# Mutating a minibinder against a PAR14-like RRM domain

The starting design is a 94-residue helical minibinder that sits against its target through helix 3, helix 4 and the loop between them. The target is the PAR14-like first RRM domain-containing protein of Sinocyclocheilus anshuiensis. All structures and all verdicts on binding here are computed, not measured.

Target sequence: MDEYYPIIVEGDWGPEHAKSVKNKLQIYFQSKKKSQGGDCVVQYNDGSRSATILFKTPDIQDSVLSKAEHIITTDNQKIKLKVYKPSDAEEQ

Starting design: RRRRRRRRKRFLRAFARLFKAYGVEQLAEIFGANHEDNVRFLYELNNILDEDDDVFDDFDDDELEDFEEIVLKRLRRFGSPAKIRRLLAAAAAQ

Computed backbone of the complex, before any changes:
Amino acid sequence: MDEYYPIIVEGDWGPEHAKSVKNKLQIYFQSKKKSQGGDCVVQYNDGSRSATILFKTPDIQDSVLSKAEHIITTDNQKIKLKVYKPSDAEEQ
Amino acid sequence: RRRRRRRRKRFLRAFARLFKAYGVEQLAEIFGANHEDNVRFLYELNNILDEDDDVFDDFDDDELEDFEEIVLKRLRRFGSPAKIRRLLAAAAAQ
Repeated sequence: MDEYYPIIVEGDWGPEHAKSVKNKLQIYFQSKKKSQGGDCVVQYNDGSRSATILFKTPDIQDSVLSKAEHIITTDNQKIKLKVYKPSDAEEQ
Repeated sequence: RRRRRRRRKRFLRAFARLFKAYGVEQLAEIFGANHEDNVRFLYELNNILDEDDDVFDDFDDDELEDFEEIVLKRLRRFGSPAKIRRLLAAAAAQ
């Protein structure tokens, strides 16, 4: 039985970059070197400034959450990502 | 920015040709994708490659390197890595 370990990712990437951002998030969070992540699936809604990344293990989820800063680049712009568990969504 | 960027794009486009020729399920069998995780990876790769022929124009050299590394690392988990490389080389020559 497969169980997923989600994180929520928010960034100011703009709605017109939806397809590019989904692919960049997929590659970024699958890169252990850059994100401390691994095997994952990205759920992204067009027009949203947030996405859900579904990791395969809780160790990978914790590893990604422990990294101090996550940044991606799209259209030559660096976008700082806010990452957190869905259970922590209201802690702000 | 050298032959490496062009080679990486050619490598990834070879996958797109294989997905069109065989589909994900047959390609999974050919490659020896014997775990659900490996089959799911092929579906995700096909989705990325099918959405836009120009998807890699927005990726810099470092992002393409990471993508290639992710794909190659996963393919080592498949049952037939030498067969995979031969099929990819043939598809890239088209």

The binder's Ile48, Phe59, Phe67 and Ile70 rest on a target helix bearing Asn23, Lys24, Ile27 and Gln30. Around them, the binder's Asp37, Asp58, Glu63 and Asp66 pair with target lysines, and its Arg74 and Arg77 with target Asp39.

Each candidate mutates the current lead, initially the starting design, and is compared with it. Mutated positions always belong to the binder.

## Candidate 1

Arg40, in helix 3, lies near the like-charged target Lys56. After p.Arg40Trp, how well is the binder predicted to bind?

Result: Probably about as well as before, so the lead stays. Trp40 packs against target Cys40 and Val41, but neither this nor removing the like charge brings an evident gain.

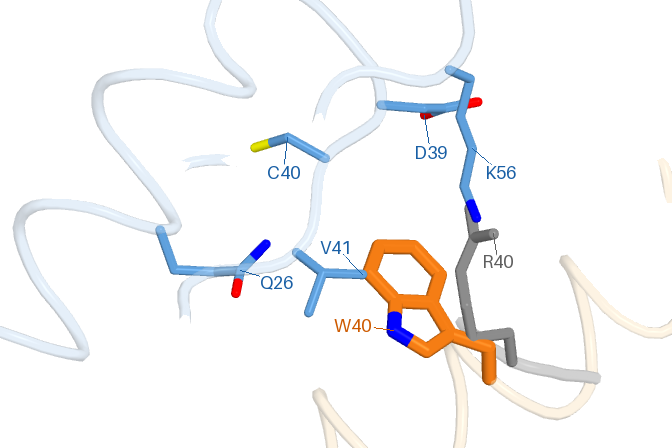
The p.Arg40Trp site with target Gln26, Asp39, Cys40, Val41 and Lys56; close-ups show old side chains in gray, new ones in orange and target residues in blue. These views use one predicted model apiece and draw its polar contacts as dashes; the text counts only contacts that most of the models share.

## Candidate 2

Loop residue Glu51 grazes target Lys19 and Asn23, while Glu69 in helix 4 has no steady partner. Does p.Glu51Asp + p.Glu69Arg compromise predicted binding?

Result: No, it looks intact, and the lead is unchanged. Asp51 only brushes target Ser20 and Asn23, and Arg69 finds no partner, suggesting both are peripheral here. The binder's Arg74 loses its salt bridge to target Asp39 without apparent cost.

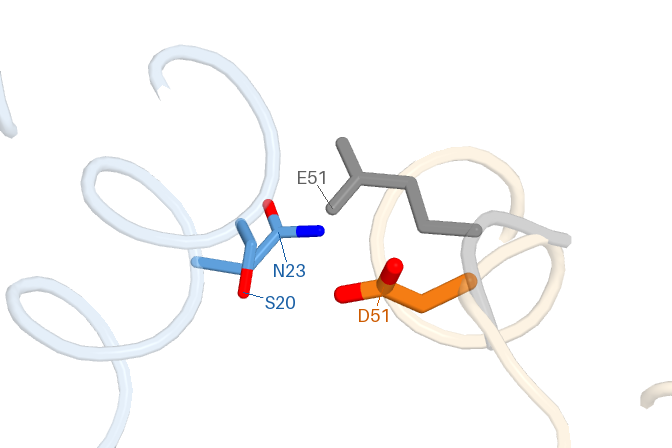
The p.Glu51Asp site with target Ser20 and Asn23, the old binder laid onto the new pose.

## Candidate 3

Neither Arg13 in helix 1 nor Glu69 touches the target consistently. Does p.Arg13Asn + p.Glu69Asp weaken modelled binding?

Result: No, it looks unaffected, and the lead stays. The replacements also lack steady contacts, which probably explains the indifference.

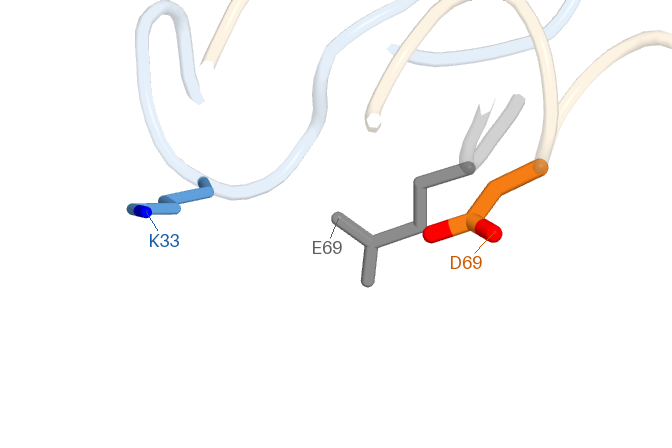
The p.Glu69Asp site with target Lys33.

## Candidate 4

In helix 3, Glu44 skims target Gln26 and Val41, and Ile48 packs on target Asn23. Is p.Glu44Gln + p.Ile48Met predicted to be affinity-enhancing, affinity-reducing or neutral?

Result: Affinity-enhancing, and it becomes the current lead. Gln44 hydrogen-bonds to the backbone of target Cys40, while Met48 extends across target Asn23, Gln26 and Ile27. The binder's Asp58 loses its salt bridge to target Lys24. Methionine's flexible reach may suit the helix surface, although either mutation could be responsible.

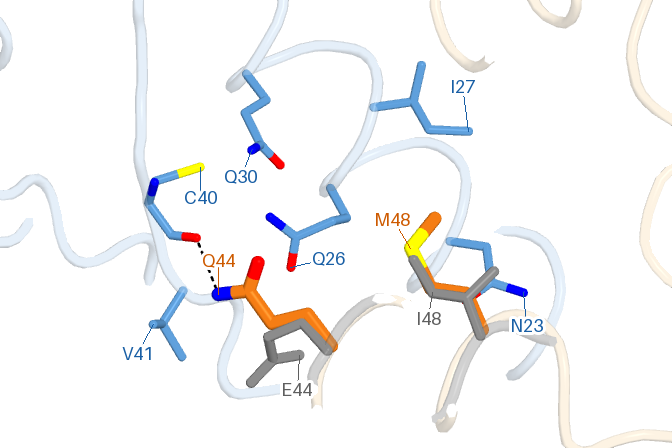
The p.Glu44Gln + p.Ile48Met sites with target Asn23, Gln26, Ile27, Gln30, Cys40 and Val41.

## Candidate 5

Asn47 in helix 3 and loop residue Asp60 lack steady contacts; Glu51 now packs and forms a salt bridge with target Lys19. Should p.Asn47Asp + p.Glu51Ser + p.Asp60Thr weaken or strengthen the grip?

Result: The prediction is a stronger grip, and all three mutations carry forward. Asp47 pairs with target Lys22 and makes a backbone hydrogen bond with Lys19. Thr60 packs on target Thr73, while Ser51 lets go. Together, the new contacts may outweigh the lost bridge.

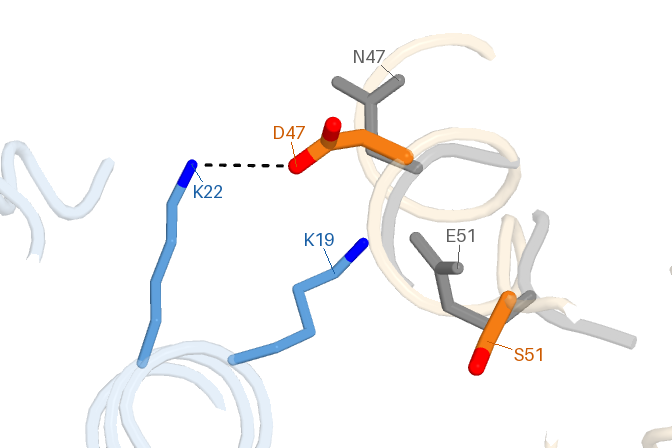
The p.Asn47Asp and p.Glu51Ser sites with target Lys19 and Lys22.

## Candidate 6

Glu63, in helix 4, lies against target Lys24 and forms a salt bridge with it. In which direction does p.Glu63Gln push predicted binding?

Result: Upward, giving a new lead. Gln63 hydrogen-bonds to the backbone of target Thr73, and the binder's Glu69 gains a salt bridge to target Lys33. An amide can donate a hydrogen bond where a carboxylate cannot, which may be worth more here than the charge.

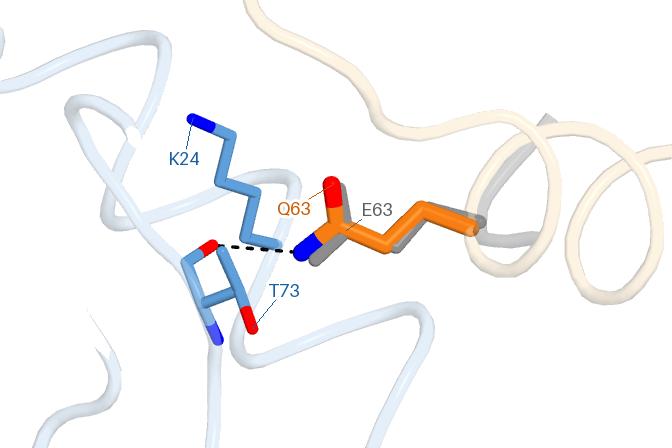
The p.Glu63Gln site with target Lys24 and Thr73.

## Candidate 7

Phe67, in helix 4, packs on target Ile27. How well should the binder bind after p.Phe67Leu?

Result: Probably better than before, so Leu67 joins the lead. It packs on the same residue, so the contacts do not explain the gain. A smaller hydrophobic side chain may simply fit more comfortably.

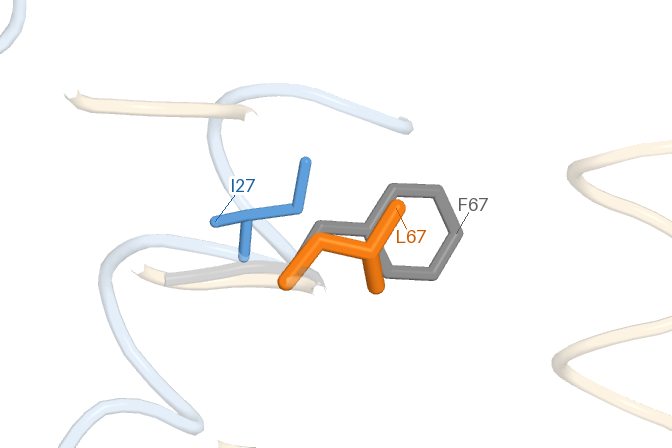
The p.Phe67Leu site with target Ile27.

## Candidate 8

Ile70, in helix 4, rests on target Ile27, Gln30 and Ser31. Does p.Ile70Phe compromise modelled binding?

Result: Yes, severely, and the lead stays. Phe70 keeps only target Gln30. The binder's Met48 leaves target Ile27, though Gln63 now reaches it, and Asp66 and Glu69 both lose target Lys33. The ring is probably too bulky, disturbing its neighbors' fit.

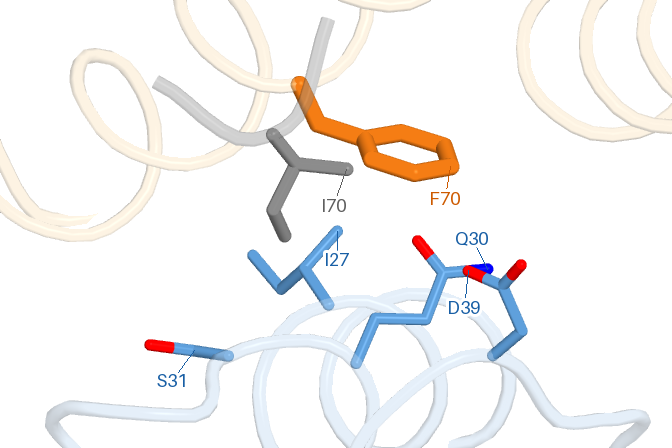
The p.Ile70Phe site with target Ile27, Gln30, Ser31 and Asp39.

## Candidate 9

Met48 spans target Asn23, Gln26 and Ile27; Gln63 touches target Lys24 and bonds to the Thr73 backbone; Leu67 meets target Ile27. Does p.Met48Ile + p.Gln63Glu + p.Leu67Phe weaken predicted binding?

Result: Yes, greatly, so the lead is retained. With these starting residues restored, Ile48 reaches only target Asn23, Glu63 trades the backbone bond for a Lys24 salt bridge, and Phe67 still meets Ile27. The drop agrees with the earlier gains but cannot be apportioned.

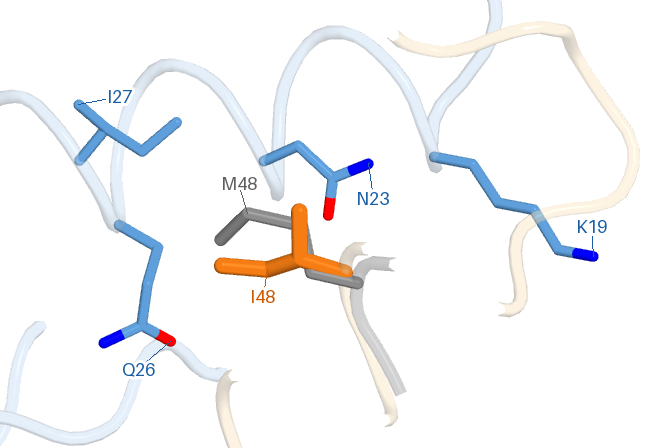
The p.Met48Ile site with target Lys19, Asn23, Gln26 and Ile27.

## Candidate 10

Arg40 sits near target Lys56, and Ile70 on target Ile27, Gln30 and Ser31. Loop residue Asp58 hydrogen-bonds to target Ser20 and holds Lys24 by a salt bridge and a backbone bond. How would you classify the predicted effect of p.Arg40Lys + p.Asp58Trp + p.Ile70Val on affinity?

Result: Strongly affinity-reducing; the lead stays. Lys40 pairs with target Asp2. Trp58 packs on target Lys19 and Ser20 but keeps only the backbone bond among its polar links. Val70 touches just target Gln30, and the binder's Asp66 loses target Lys33. Either the missing carboxylate or the reduced packing at 70 could be to blame.

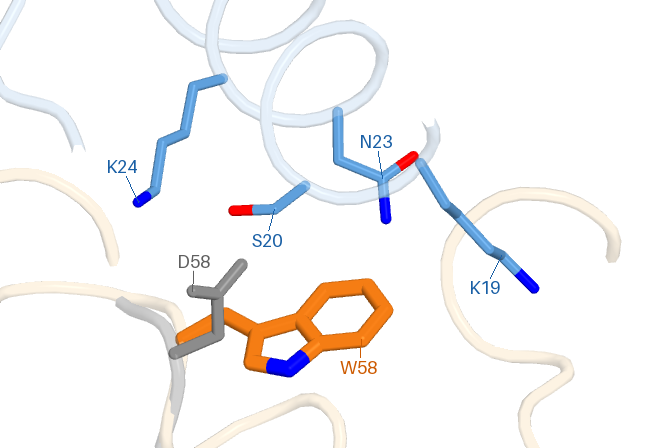
The p.Asp58Trp site with target Lys19, Ser20, Asn23 and Lys24.

## Candidate 11

Gln44 hydrogen-bonds to the backbone of target Cys40. Is p.Gln44Leu expected to loosen or tighten the grip?

Result: Neither; the modelled grip is essentially unchanged, and Gln44 stays. Leu44 merely brushes target Gln26 and Cys40, so the hydrogen bond appears dispensable.

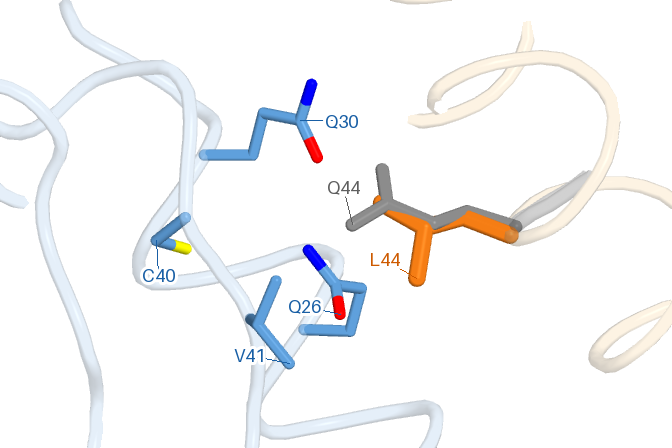
The p.Gln44Leu site with target Gln26, Gln30, Cys40 and Val41.

## Candidate 12

Phe41, in helix 3, lightly touches target Gln30, and Gln44 bonds to the target's Cys40 backbone. Which way does p.Phe41Asp + p.Gln44Glu move predicted binding?

Result: Sharply downward, leaving the lead in place. Asp41 has no steady partner, and Glu44 only grazes target Gln26 and Val41. Despite some new contacts elsewhere, the binder's Met48 loses target Asn23 and Ile27, and its Asp37 loses target Lys56. Since leucine is tolerated at 44, added charge or the loss of Phe41 is a likelier cause than the missing hydrogen bond.

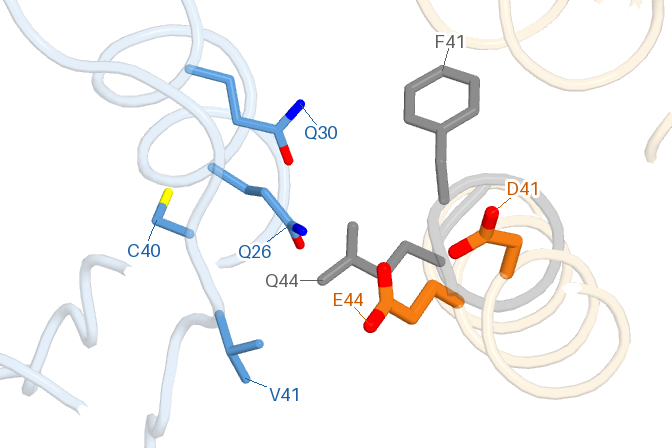
The p.Phe41Asp + p.Gln44Glu sites with target Gln26, Gln30, Cys40 and Val41.

## Candidate 13

Gln63 contacts target Lys24 and the Thr73 backbone, while Glu69 pairs with target Lys33. After p.Gln63Trp + p.Glu69Tyr, how well is the binder expected to bind?

Result: Probably far less well, so the lead stays. Trp63 keeps the backbone bond and spreads over target Lys24, Ile27, Tyr28, Ile72 and Thr73. However, Tyr69 has no steady contact, the binder's Asp66 loses target Lys33, and its Asp58 loses the backbone bond with target Lys24. Broader packing apparently cannot offset these losses, though neither mutation is isolated.

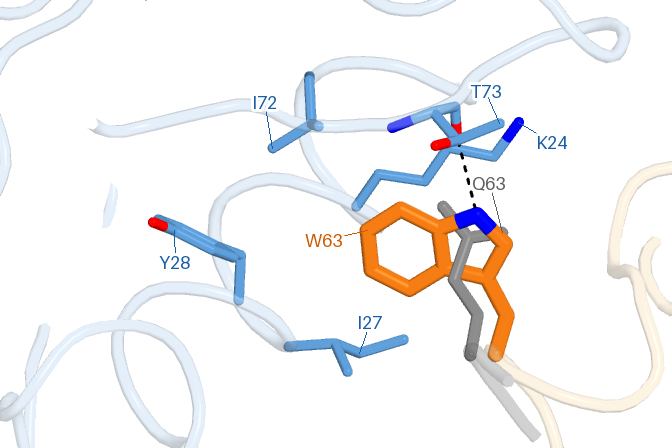
The p.Gln63Trp site with target Lys24, Ile27, Tyr28, Ile72 and Thr73.

## Candidate 14

Met48 and Leu67 both pack on target Ile27, with Met48 also covering Asn23 and Gln26. Does p.Met48Tyr + p.Leu67Glu compromise predicted binding?

Result: Yes, badly, and the lead is kept. No reliable binding arrangement emerges, so new contacts cannot be described. A bulky ring and a charge plausibly suit this hydrophobic patch poorly.

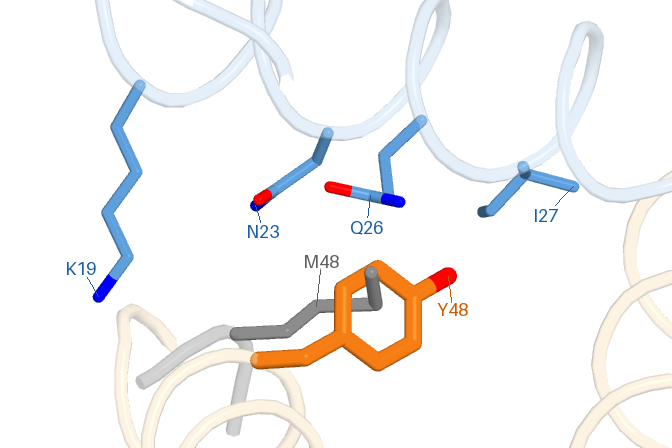
The p.Met48Tyr site with target Lys19, Asn23, Gln26 and Ile27, the variant laid onto the earlier design's pose.

## Candidate 15

Glu36, in helix 3, lies near the like-charged target Asp2; loop residue Ser80 has no steady contact. Does p.Glu36Arg + p.Ser80Asn weaken modelled binding?

Result: No, it strengthens it, and both mutations enter the lead. Arg36 forms a salt bridge with target Asp2, and the binder's Arg40 gains a hydrogen bond to target Tyr4. Asn80 still has no partner, so turning repulsion into attraction is the likely, though unisolated, cause.

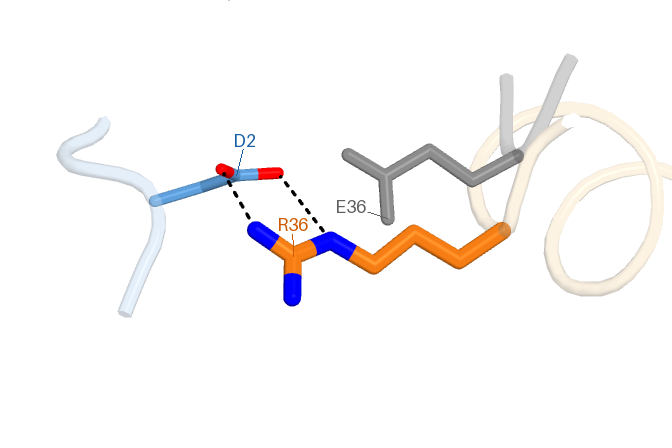
The p.Glu36Arg site with target Asp2.

## Candidate 16

Glu29 in helix 2 and Lys73 in helix 4 have no lasting target contacts. Is p.Glu29Arg + p.Lys73Ala predicted to be affinity-enhancing, affinity-reducing or neutral?

Result: Neutral, so the lead stays. Neither replacement engages the target, and packing of the binder's Thr60 on target Thr73 brings no evident benefit.

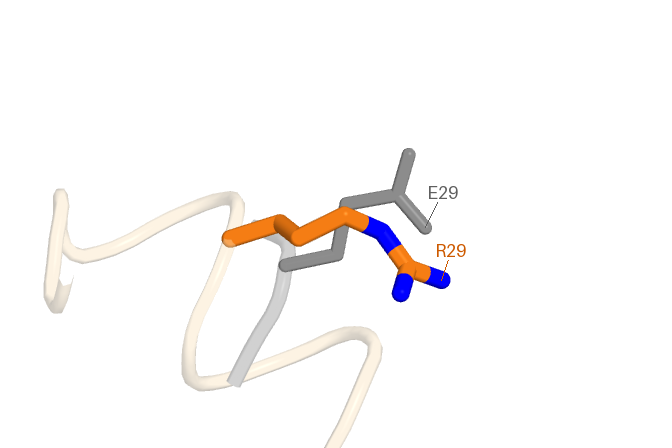
The p.Glu29Arg site, with no target residue close enough to draw.

## What this target wants

The best design is candidate 15, which has a confidently modelled interface and is predicted to bind far better than the start. It carries p.Glu36Arg + p.Glu44Gln + p.Asn47Asp + p.Ile48Met + p.Glu51Ser + p.Asp60Thr + p.Glu63Gln + p.Phe67Leu + p.Ser80Asn.

Final design: RRRRRRRRKRFLRAFARLFKAYGVEQLAEIFGANHRDNVRFLYQLNDMLDSDDDVFDDFTDDQLEDLEEIVLKRLRRFGNPAKIRRLLAAAAAQ

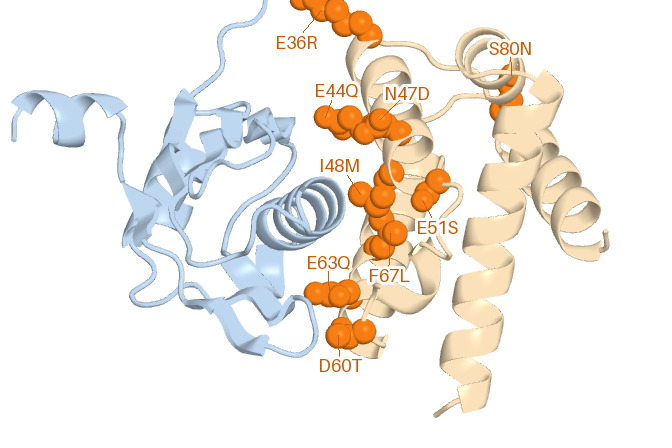
The final complex, with the target pale blue, the binder pale orange and side chains that differ from the start as orange spheres.

The predictions favor a snug hydrophobic cluster around target Ile27, made of the binder's Met48, Leu67 and Ile70 alongside the unchanged Phe59. At binder position 63, they prefer glutamine, bonded to the target's Thr73 backbone, over glutamate. Position 44 accepts glutamine or leucine.

Around this core, the favored design matches charges locally. Its Asp58 faces target Lys24, and its Asp62, Asp66 and Glu69 face target Lys33 and Lys34. Its Arg36 meets target Asp2, while Arg74 and Arg77 meet target Asp39.

The clearest thing to avoid is phenylalanine at binder position 70, and leucine beats it at 67. Combinations that put large aromatics at 48, 58 or 63, acids at 41 and 44 or at 67, or valine at 70 also fare poorly, though individual blame is uncertain. For this target, the predictions favor fit and well-placed charge over sheer bulk.